# Nanobody replacements against a *Pomacea canaliculata* fatty-acid binding domain

The target is the cytosolic fatty-acid binding proteins domain-containing protein of *Pomacea canaliculata*.

Target sequence: MESLLGKWQVINSESEGLDEYFRKNDTPAEDRYALTSTQWTQSFLKDGDQWVSETAYGEIKDTLKFKLGQEVTHTTLRGKSLVGTFNIKDNKLVGSGTEDGIPFSSCDYVADGKLRAAFTLNGATAKFLLRKV

Starting nanobody, numbered sequentially: EVQLLESGGGLVQPGGSLRLSCAASGRSVSYLNMAWFRQAPGKERELVSEIKRSGSTKYADSVKGRFTISRDNSKNTLYLQMNSLKPEDTAVYYCNAIDNDGDYYGYYWGQGTLVTVSS

Computed backbone of the complex, before any changes:
């Protein structure tokens, strides 16, 4: 849990499942480019009992605030409505819910000093490996 | 901070040619991966062409053989040469730059320049 805290930068060569994820979800070209071509970052911090999760593509940021076990509604950078709940299970941050009514799940954890992130939407999973920065 | 300013858009007849420019400031284009995107009315923004810092280029299938991306390091400018223009090329064209230089990271967009291809 505390190991997740900090700022993590994607290792683009280690990303997996993106072609299928983009195809199944009709991911816009701008988003595909951002995810594959930038050294985007994921950061986690806690502000009291509130978690703050931020994905950043330079100055373009998507910030999600949540409390464990409490449903949150979040508007993504693309204007989609994400409704979900995040919990700690087996030292992993796991999320589930919907994005514009489409089921999602997520899993974020640290192993071997690196952040391993997976996001599943519409049955397709994108996986990322991130180094601490 | 990188700033990007597109120019060279305008009205052109089918079959015509146009060259877009994207002047960069704040960083040499030699350190940047750069790209052109376009957005037609009612459509999502799409990648047109990309030039990596290494000089490697890629093109959308719809523009291959007609469009050429290039840059001039002495003028700190990215170009898009558009030949054999078609009405479906009508769009606002956006310049994009990515700075992935070791300890520094940046992701920048220009404001766009309108290209209209019509009689």
């Amino acid at each position: 849990m505390e190991s997740l805290l900090g700022k993590w930068q994607v290792i683009n060569s280690e990303s997996e499942g993106l072609d299928e994820y983009f195809r199944k979800n009709d991911t816009p070209a701008e988003d595909r480019y951002a995810l594959t071509s930038t050294q985007w970052t994921q950061s986690f911090l806690k502000d009291g009992d509130q978690w703050v999760s931020e994905t950043a593509y330079g100055e373009i940021k998507d910030t999600l605030k949540f409390k464990l076990g409490q449903e949150v509604t979040h508007t993504t950078l693309r204007g989609k409505s994400l409704v979900g709940t995040f919990n700690i299970k087996d030292n992993k941050l796991v999320g589930s819910g919907t994005e514009d009514g489409i089921p999602f799940s997520s899993c974020d954890y640290v192993a071997d000093g690196k952040l391993r992130a997976a996001f599943t939407l519409n049955g397709a999973t994108a996986k990322f490996l991130l180094r601490k920065v | 901070e990188v700033q990007l300013l597109e120019s060279g858009g305008g009205l052109v007849q089918p079959g015509g040619s146009l060259r877009l420019s994207c002047a960069a400031s704040g960083r040499s284009v030699s350190y940047l991966n750069m790209a052109w995107f376009r957005q037609a009315p009612g459509k999502e923004r799409e990648l047109v062409s990309e030039i990596k810092r290494s000089g490697s280029t890629k093109y959308a299938d719809s523009v291959k053989g007609r469009f050429t991306i290039s840059r001039d390091n002495s003028k700190n400018t990215l170009y898009l040469q558009m030949n054999s223009l078609k009405p479906e090329d009508t769009a606002v064209y956006y310049c994009n730059a990515i700075d992935n230089d070791g300890d520094y990271y940046g992701y920048y967009w220009g404001q766009g320049t309108l290209v209209t291809v019509s009689s």

Every structure and binding outcome described here comes from calculation rather than experiment.

## CDR3 and the target's helix and loops

Round 1 makes N100→K + G102→R + Y107→F in the binder's CDR3, and predicted affinity decreases sharply. Originally, N100 hydrogen-bonds to the backbone of target S37 and Q39, G102 has no stable contact, and Y107 rests against target A34, T38, Y57 and I60. The variant cannot be placed reliably, so the starting sequence remains the working design.

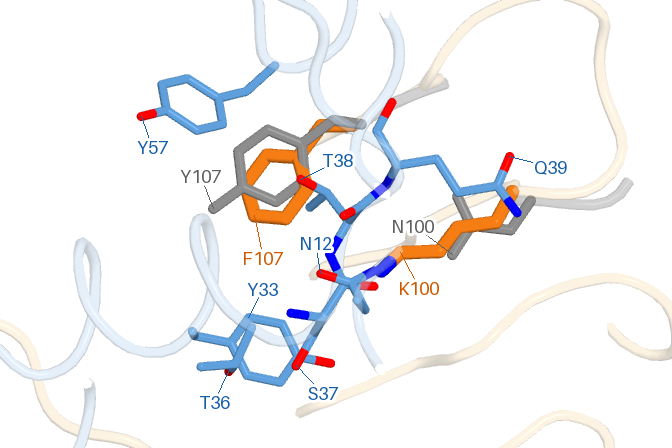
Y107→F and N100→K overlaid on the earlier pose near target S37, Q39 and Y57, with old side chains gray, new ones orange and target residues blue. Only one of the repeated predictions is pictured each time, with dashes for its possible hydrogen bonds; some don't hold up in repeat predictions, and the text doesn't count them.

In round 2, N96→Y + Y105→F + Y107→V is strongly disfavored by the calculation. Binder N96 only grazes target Y33, while Y105 hydrogen-bonds to target T38 and lies against Q39, Y57 and G58. No dependable complex emerges; added bulk at 96, the lost hydroxyl at 105 or the lost ring at 107 could each contribute.

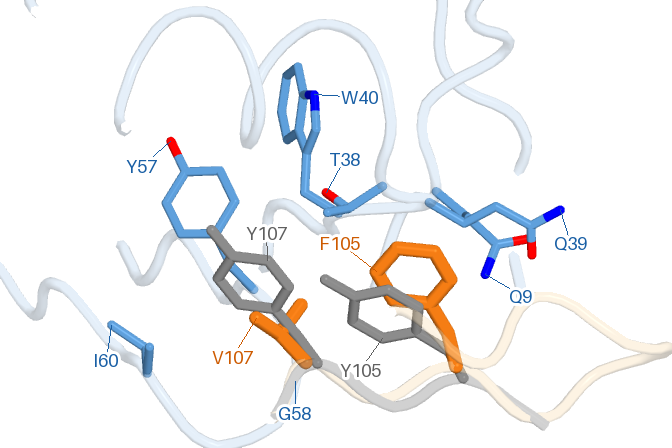
Y105→F and Y107→V overlaid near target T38, Q39 and Y57.

With G102→P + Y107→F, round 3 is predicted to bind more tightly and becomes the working design. F107 keeps target A34, T38 and Y57 and exchanges I60 for Y33. In the framework, F37 gains target A29 and E44 loses target P28. P102 makes no lasting contact, although proline may stiffen the loop.

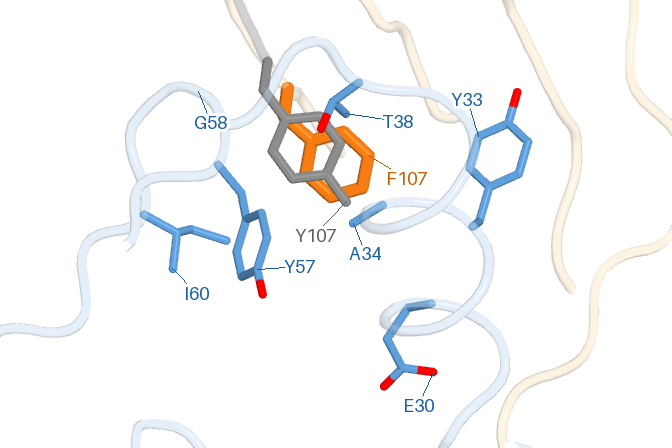
Y107→F among target Y33, A34, T38 and Y57.

Round 4 introduces I98→E in CDR3, with a large decrease in predicted affinity. The isoleucine sits against target Y33, S37 and T38, whereas the glutamate variant has no trustworthy placement. Burying a charge in place of this hydrocarbon is probably costly.

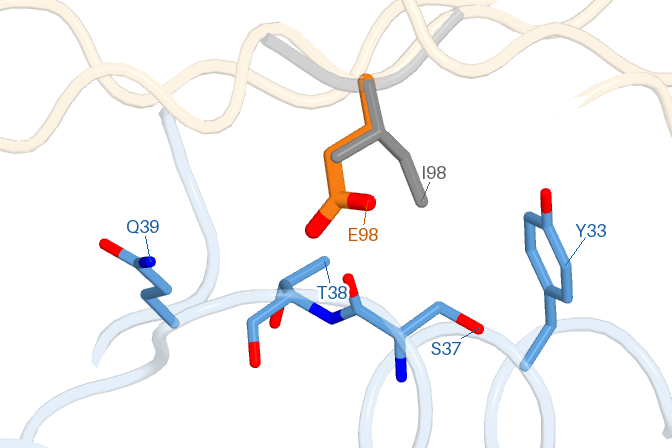
I98→E overlaid near target Y33, S37 and T38.

## Around target Y33 and Y57

Round 5, A35→K + E50→H + Y105→W, is predicted to bind far more weakly. In the working design, A35 of CDR1 touches target Y33, E50 of CDR2 hydrogen-bonds to it, and Y105 now bonds to the backbone of target Q39. Crowding or lost hydrogen bonds could be responsible, but the variant's geometry is too uncertain to tell.

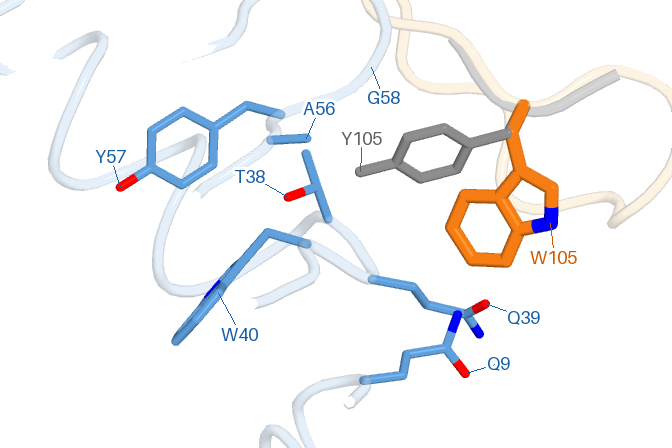
Y105→W overlaid near target Q39, Y57 and G58.

N100→S + F107→K follows in round 6 and is heavily disfavored by the calculation, leaving no credible binding mode. Serine may be too short to bridge the backbone of target S37 and Q39, and lysine brings a charge to where the binder's ring meets target Y33, A34, T38 and Y57.

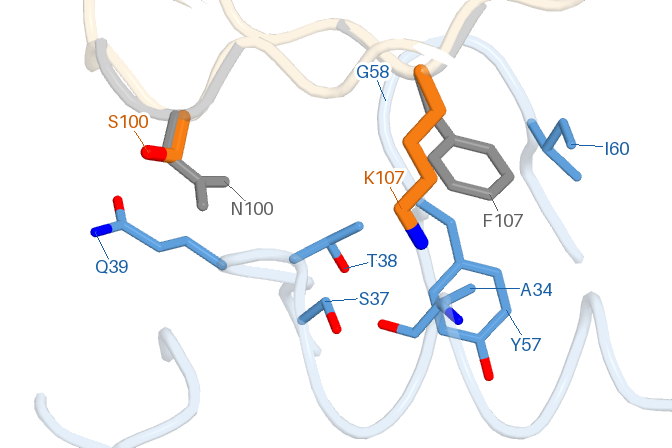
F107→K and N100→S overlaid near target A34, S37, Q39 and Y57.

Round 7 tries E50→D, and predicted affinity is essentially unchanged. The shorter acid keeps the hydrogen bond to target Y33 and also nestles against that residue, suggesting that either carboxylate serves. The working design retains E50.

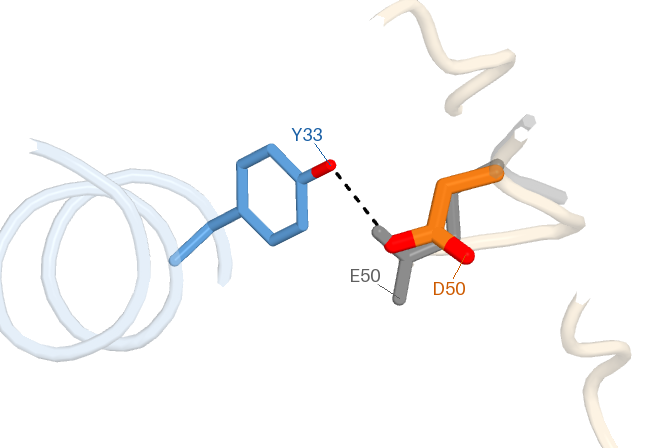
E50→D beside target Y33.

Round 8 applies F107→Y, and predicted affinity decreases. The restored tyrosine hydrogen-bonds to the backbone of target E30 and regains target I60, but loses target Y33. The new bond may not repay that loss and the cost of stripping water from the hydroxyl. This reversal isolates a benefit of F107, which stays.

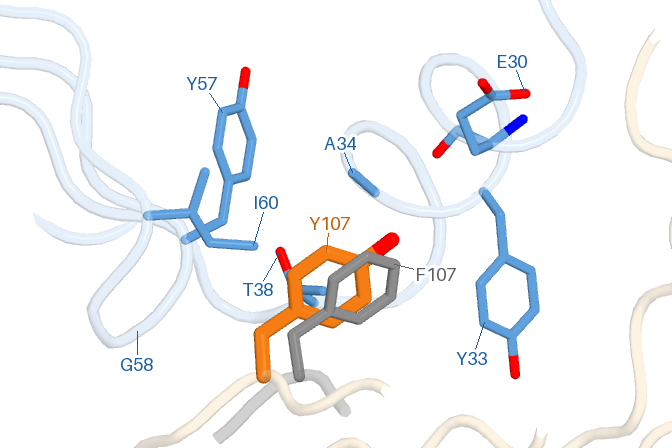
F107→Y among target E30, Y33, Y57 and I60.

Y105→F + F107→L, in round 9, is predicted to bind much more weakly, and its orientation on the target is unresolved. The pair removes the hydroxyl that bonds to target Q39 and the ring that contacts target Y33 and Y57. Their effects cannot be separated.

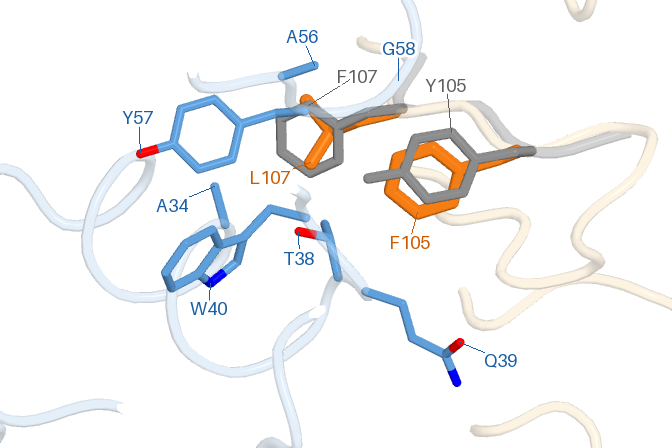
Y105→F and F107→L near target T38, Q39 and Y57.

Round 10 places N33→I in the binder's CDR1, and the calculation is indifferent. Asparagine has no consistent partner, and isoleucine only brushes target Y33 and S37, while binder E50 settles against Y33. These additions seem too marginal to matter, and the replacement is not kept.

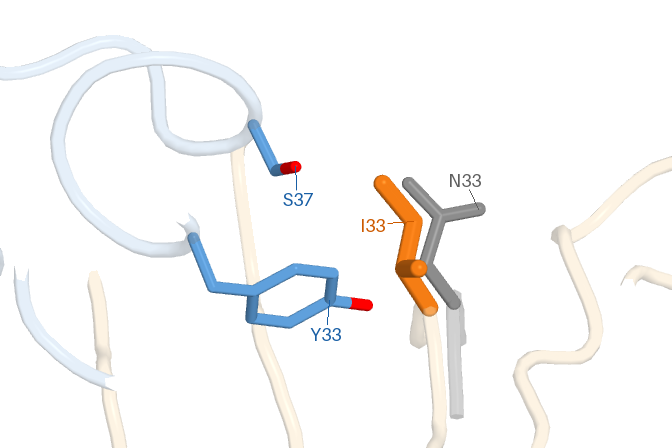
Binder N33→I beside target Y33 and S37.

Round 11 combines E50→D + Y104→H + Y105→L, and predicted affinity increases, so all three enter the working design. D50 both bonds to and leans on target Y33, as it did without benefit in round 7. Position 104 has no stable contact before or after. L105 gives up the bond to target Q39 and only skims Y57 and G58. The contacts at these positions do not explain the gain.

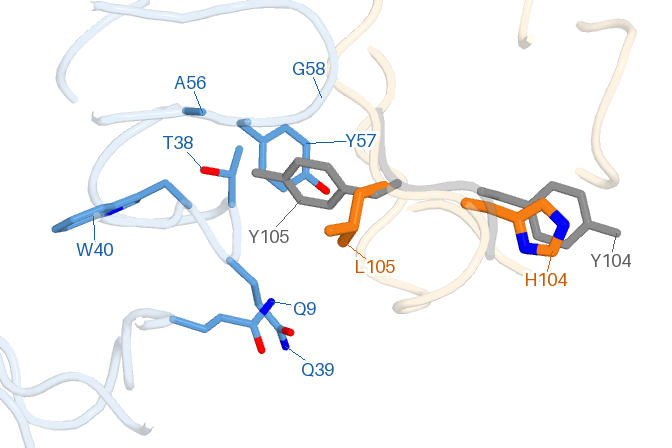
Y105→L and Y104→H near target Q39, Y57 and G58.

## The target segment from Y33 to Q39

In round 12, D99→W + N100→L is strongly disfavored by the calculation. In the working design, the backbone of D99 and the residue at 100 both hydrogen-bond to target Y57, and N100 still bridges target S37 and Q39. Leucine's side chain cannot make such bonds, and tryptophan may distort CDR3, though no reliable structure confirms this.

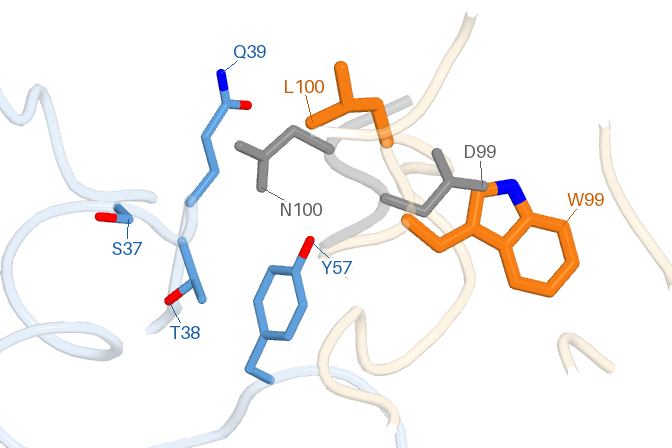
N100→L and D99→W overlaid near target S37, Q39 and Y57.

Round 13, N100→H + L105→T, is predicted to bind more weakly. Histidine keeps the backbone bond to target S37 and still touches Q39, but loses the bonds to Q39 and Y57 and the contact with T38. Threonine retains only a faint contact with target G58. Histidine thus appears to be a partial substitute for the amide, although either replacement could cause the decline.

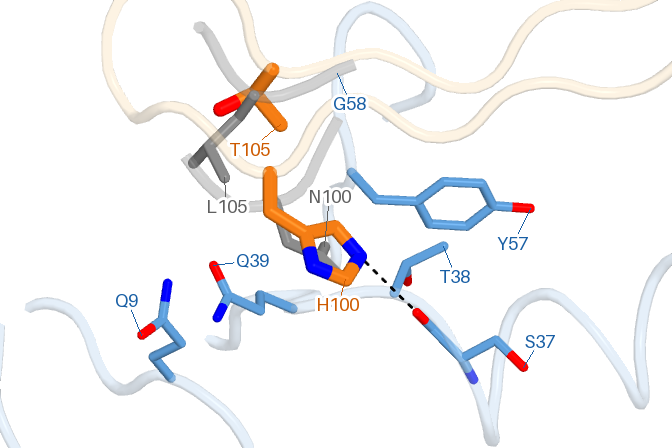
N100→H and L105→T near target S37, Q39 and G58.

Round 14 makes N100→L alone, and predicted affinity decreases steeply, with no well-defined complex. Leucine resembles asparagine in size but lacks its amide, so the hydrogen bonds to target S37, Q39 and Y57 are the likely loss. This replacement could by itself account for round 12.

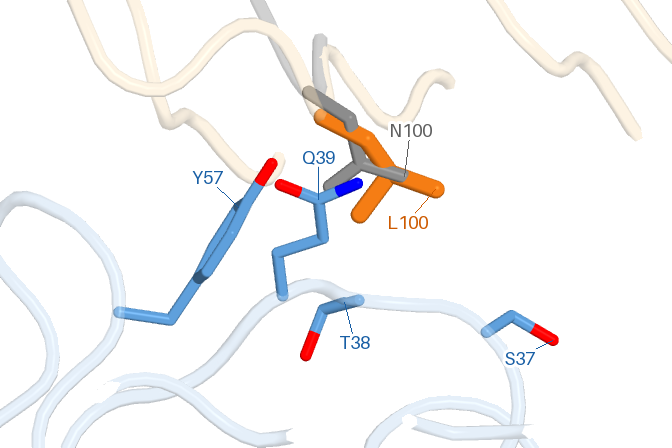
N100→L overlaid near target S37, T38, Q39 and Y57.

N100→L + G106→W + F107→W, in round 15, is predicted to bind far more weakly. Beforehand, the backbone of G106 bonds to target Y57, and F107 contacts target Y33, A34, T38, Y57 and I60. The variant finds no convincing placement. The tryptophans do not rescue L100, and their own effects remain unknown.

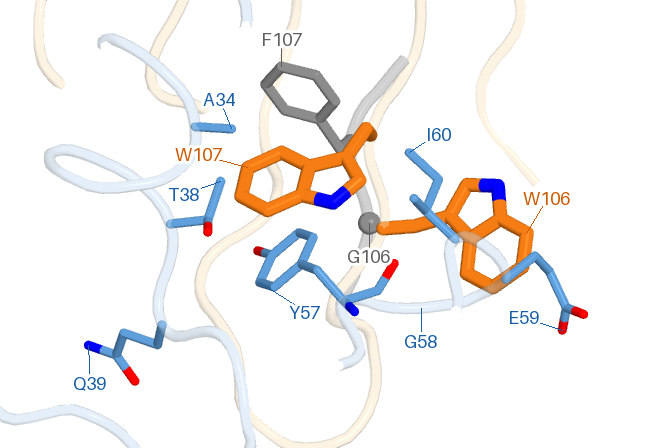
F107→W and G106→W overlaid near target A34, Y57 and I60.

Round 16 introduces N33→Q in the binder, which is favored by the calculation and joins the working design. Asparagine here scarcely reaches target S37, whereas glutamine hydrogen-bonds to target Y33. The extra methylene plausibly brings the amide within range of a bond that isoleucine could not offer in round 10.

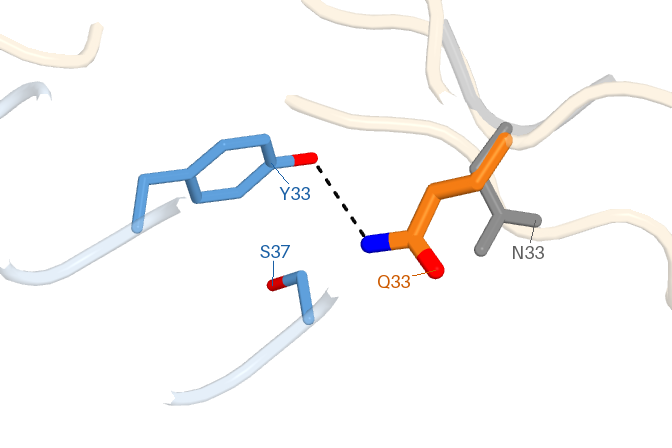
Binder N33→Q beside target Y33 and S37.

With I98→F + N100→Y in round 17, predicted affinity decreases greatly, and the pair is not kept. Large rings replace the isoleucine lying against target Y33, S37 and T38 and the amide bonded to the target backbone. Crowding and lost bonds are plausible causes, but the variant's arrangement is uncertain.

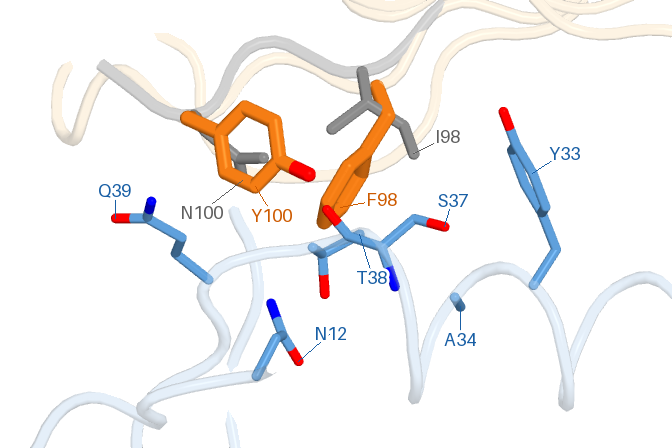
I98→F and N100→Y overlaid near target Y33, S37, T38 and Q39.

## The whole interface

The best design is that of round 16, carrying N33→Q + E50→D + G102→P + Y104→H + Y105→L + Y107→F. It is predicted to bind far more tightly than the start, through a confidently modelled interface.

Final sequence: EVQLLESGGGLVQPGGSLRLSCAASGRSVSYLQMAWFRQAPGKERELVSDIKRSGSTKYADSVKGRFTISRDNSKNTLYLQMNSLKPEDTAVYYCNAIDNDPDHLGFYWGQGTLVTVSS

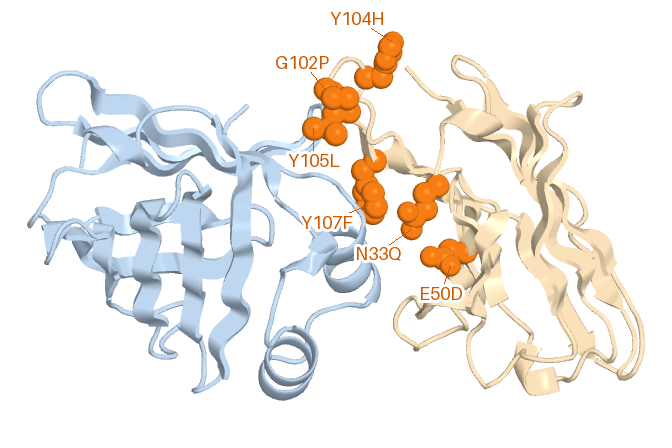
The final complex, with the target pale blue, the binder pale orange and side chains that differ from the start as orange spheres.

The predictions favor a binder that surrounds the target's helical Y33. Binder A35, F37, L47, I98 and F107 supply nonpolar surfaces, while glutamine at 33 and an acid at 50 supply hydrogen bonds. Nearby, binder F37 and W109 meet target A29 and E30, respectively.

In CDR3, the predictions favor isoleucine at 98, asparagine at 100 to engage the backbone of target S37 and Q39, and phenylalanine over tyrosine at 107 to span target Y33, A34, T38 and Y57. Position 105 need not be aromatic, since leucine lies against target Y57 and G58 in the final model, but L105, P102 and H104 were never introduced alone.

The clearest replacements to avoid are glutamate at 98 and leucine at 100. Every other departure from N100, and valine, leucine, lysine or tryptophan at 107, is also disfavored by the calculation, although that evidence comes only from combined replacements.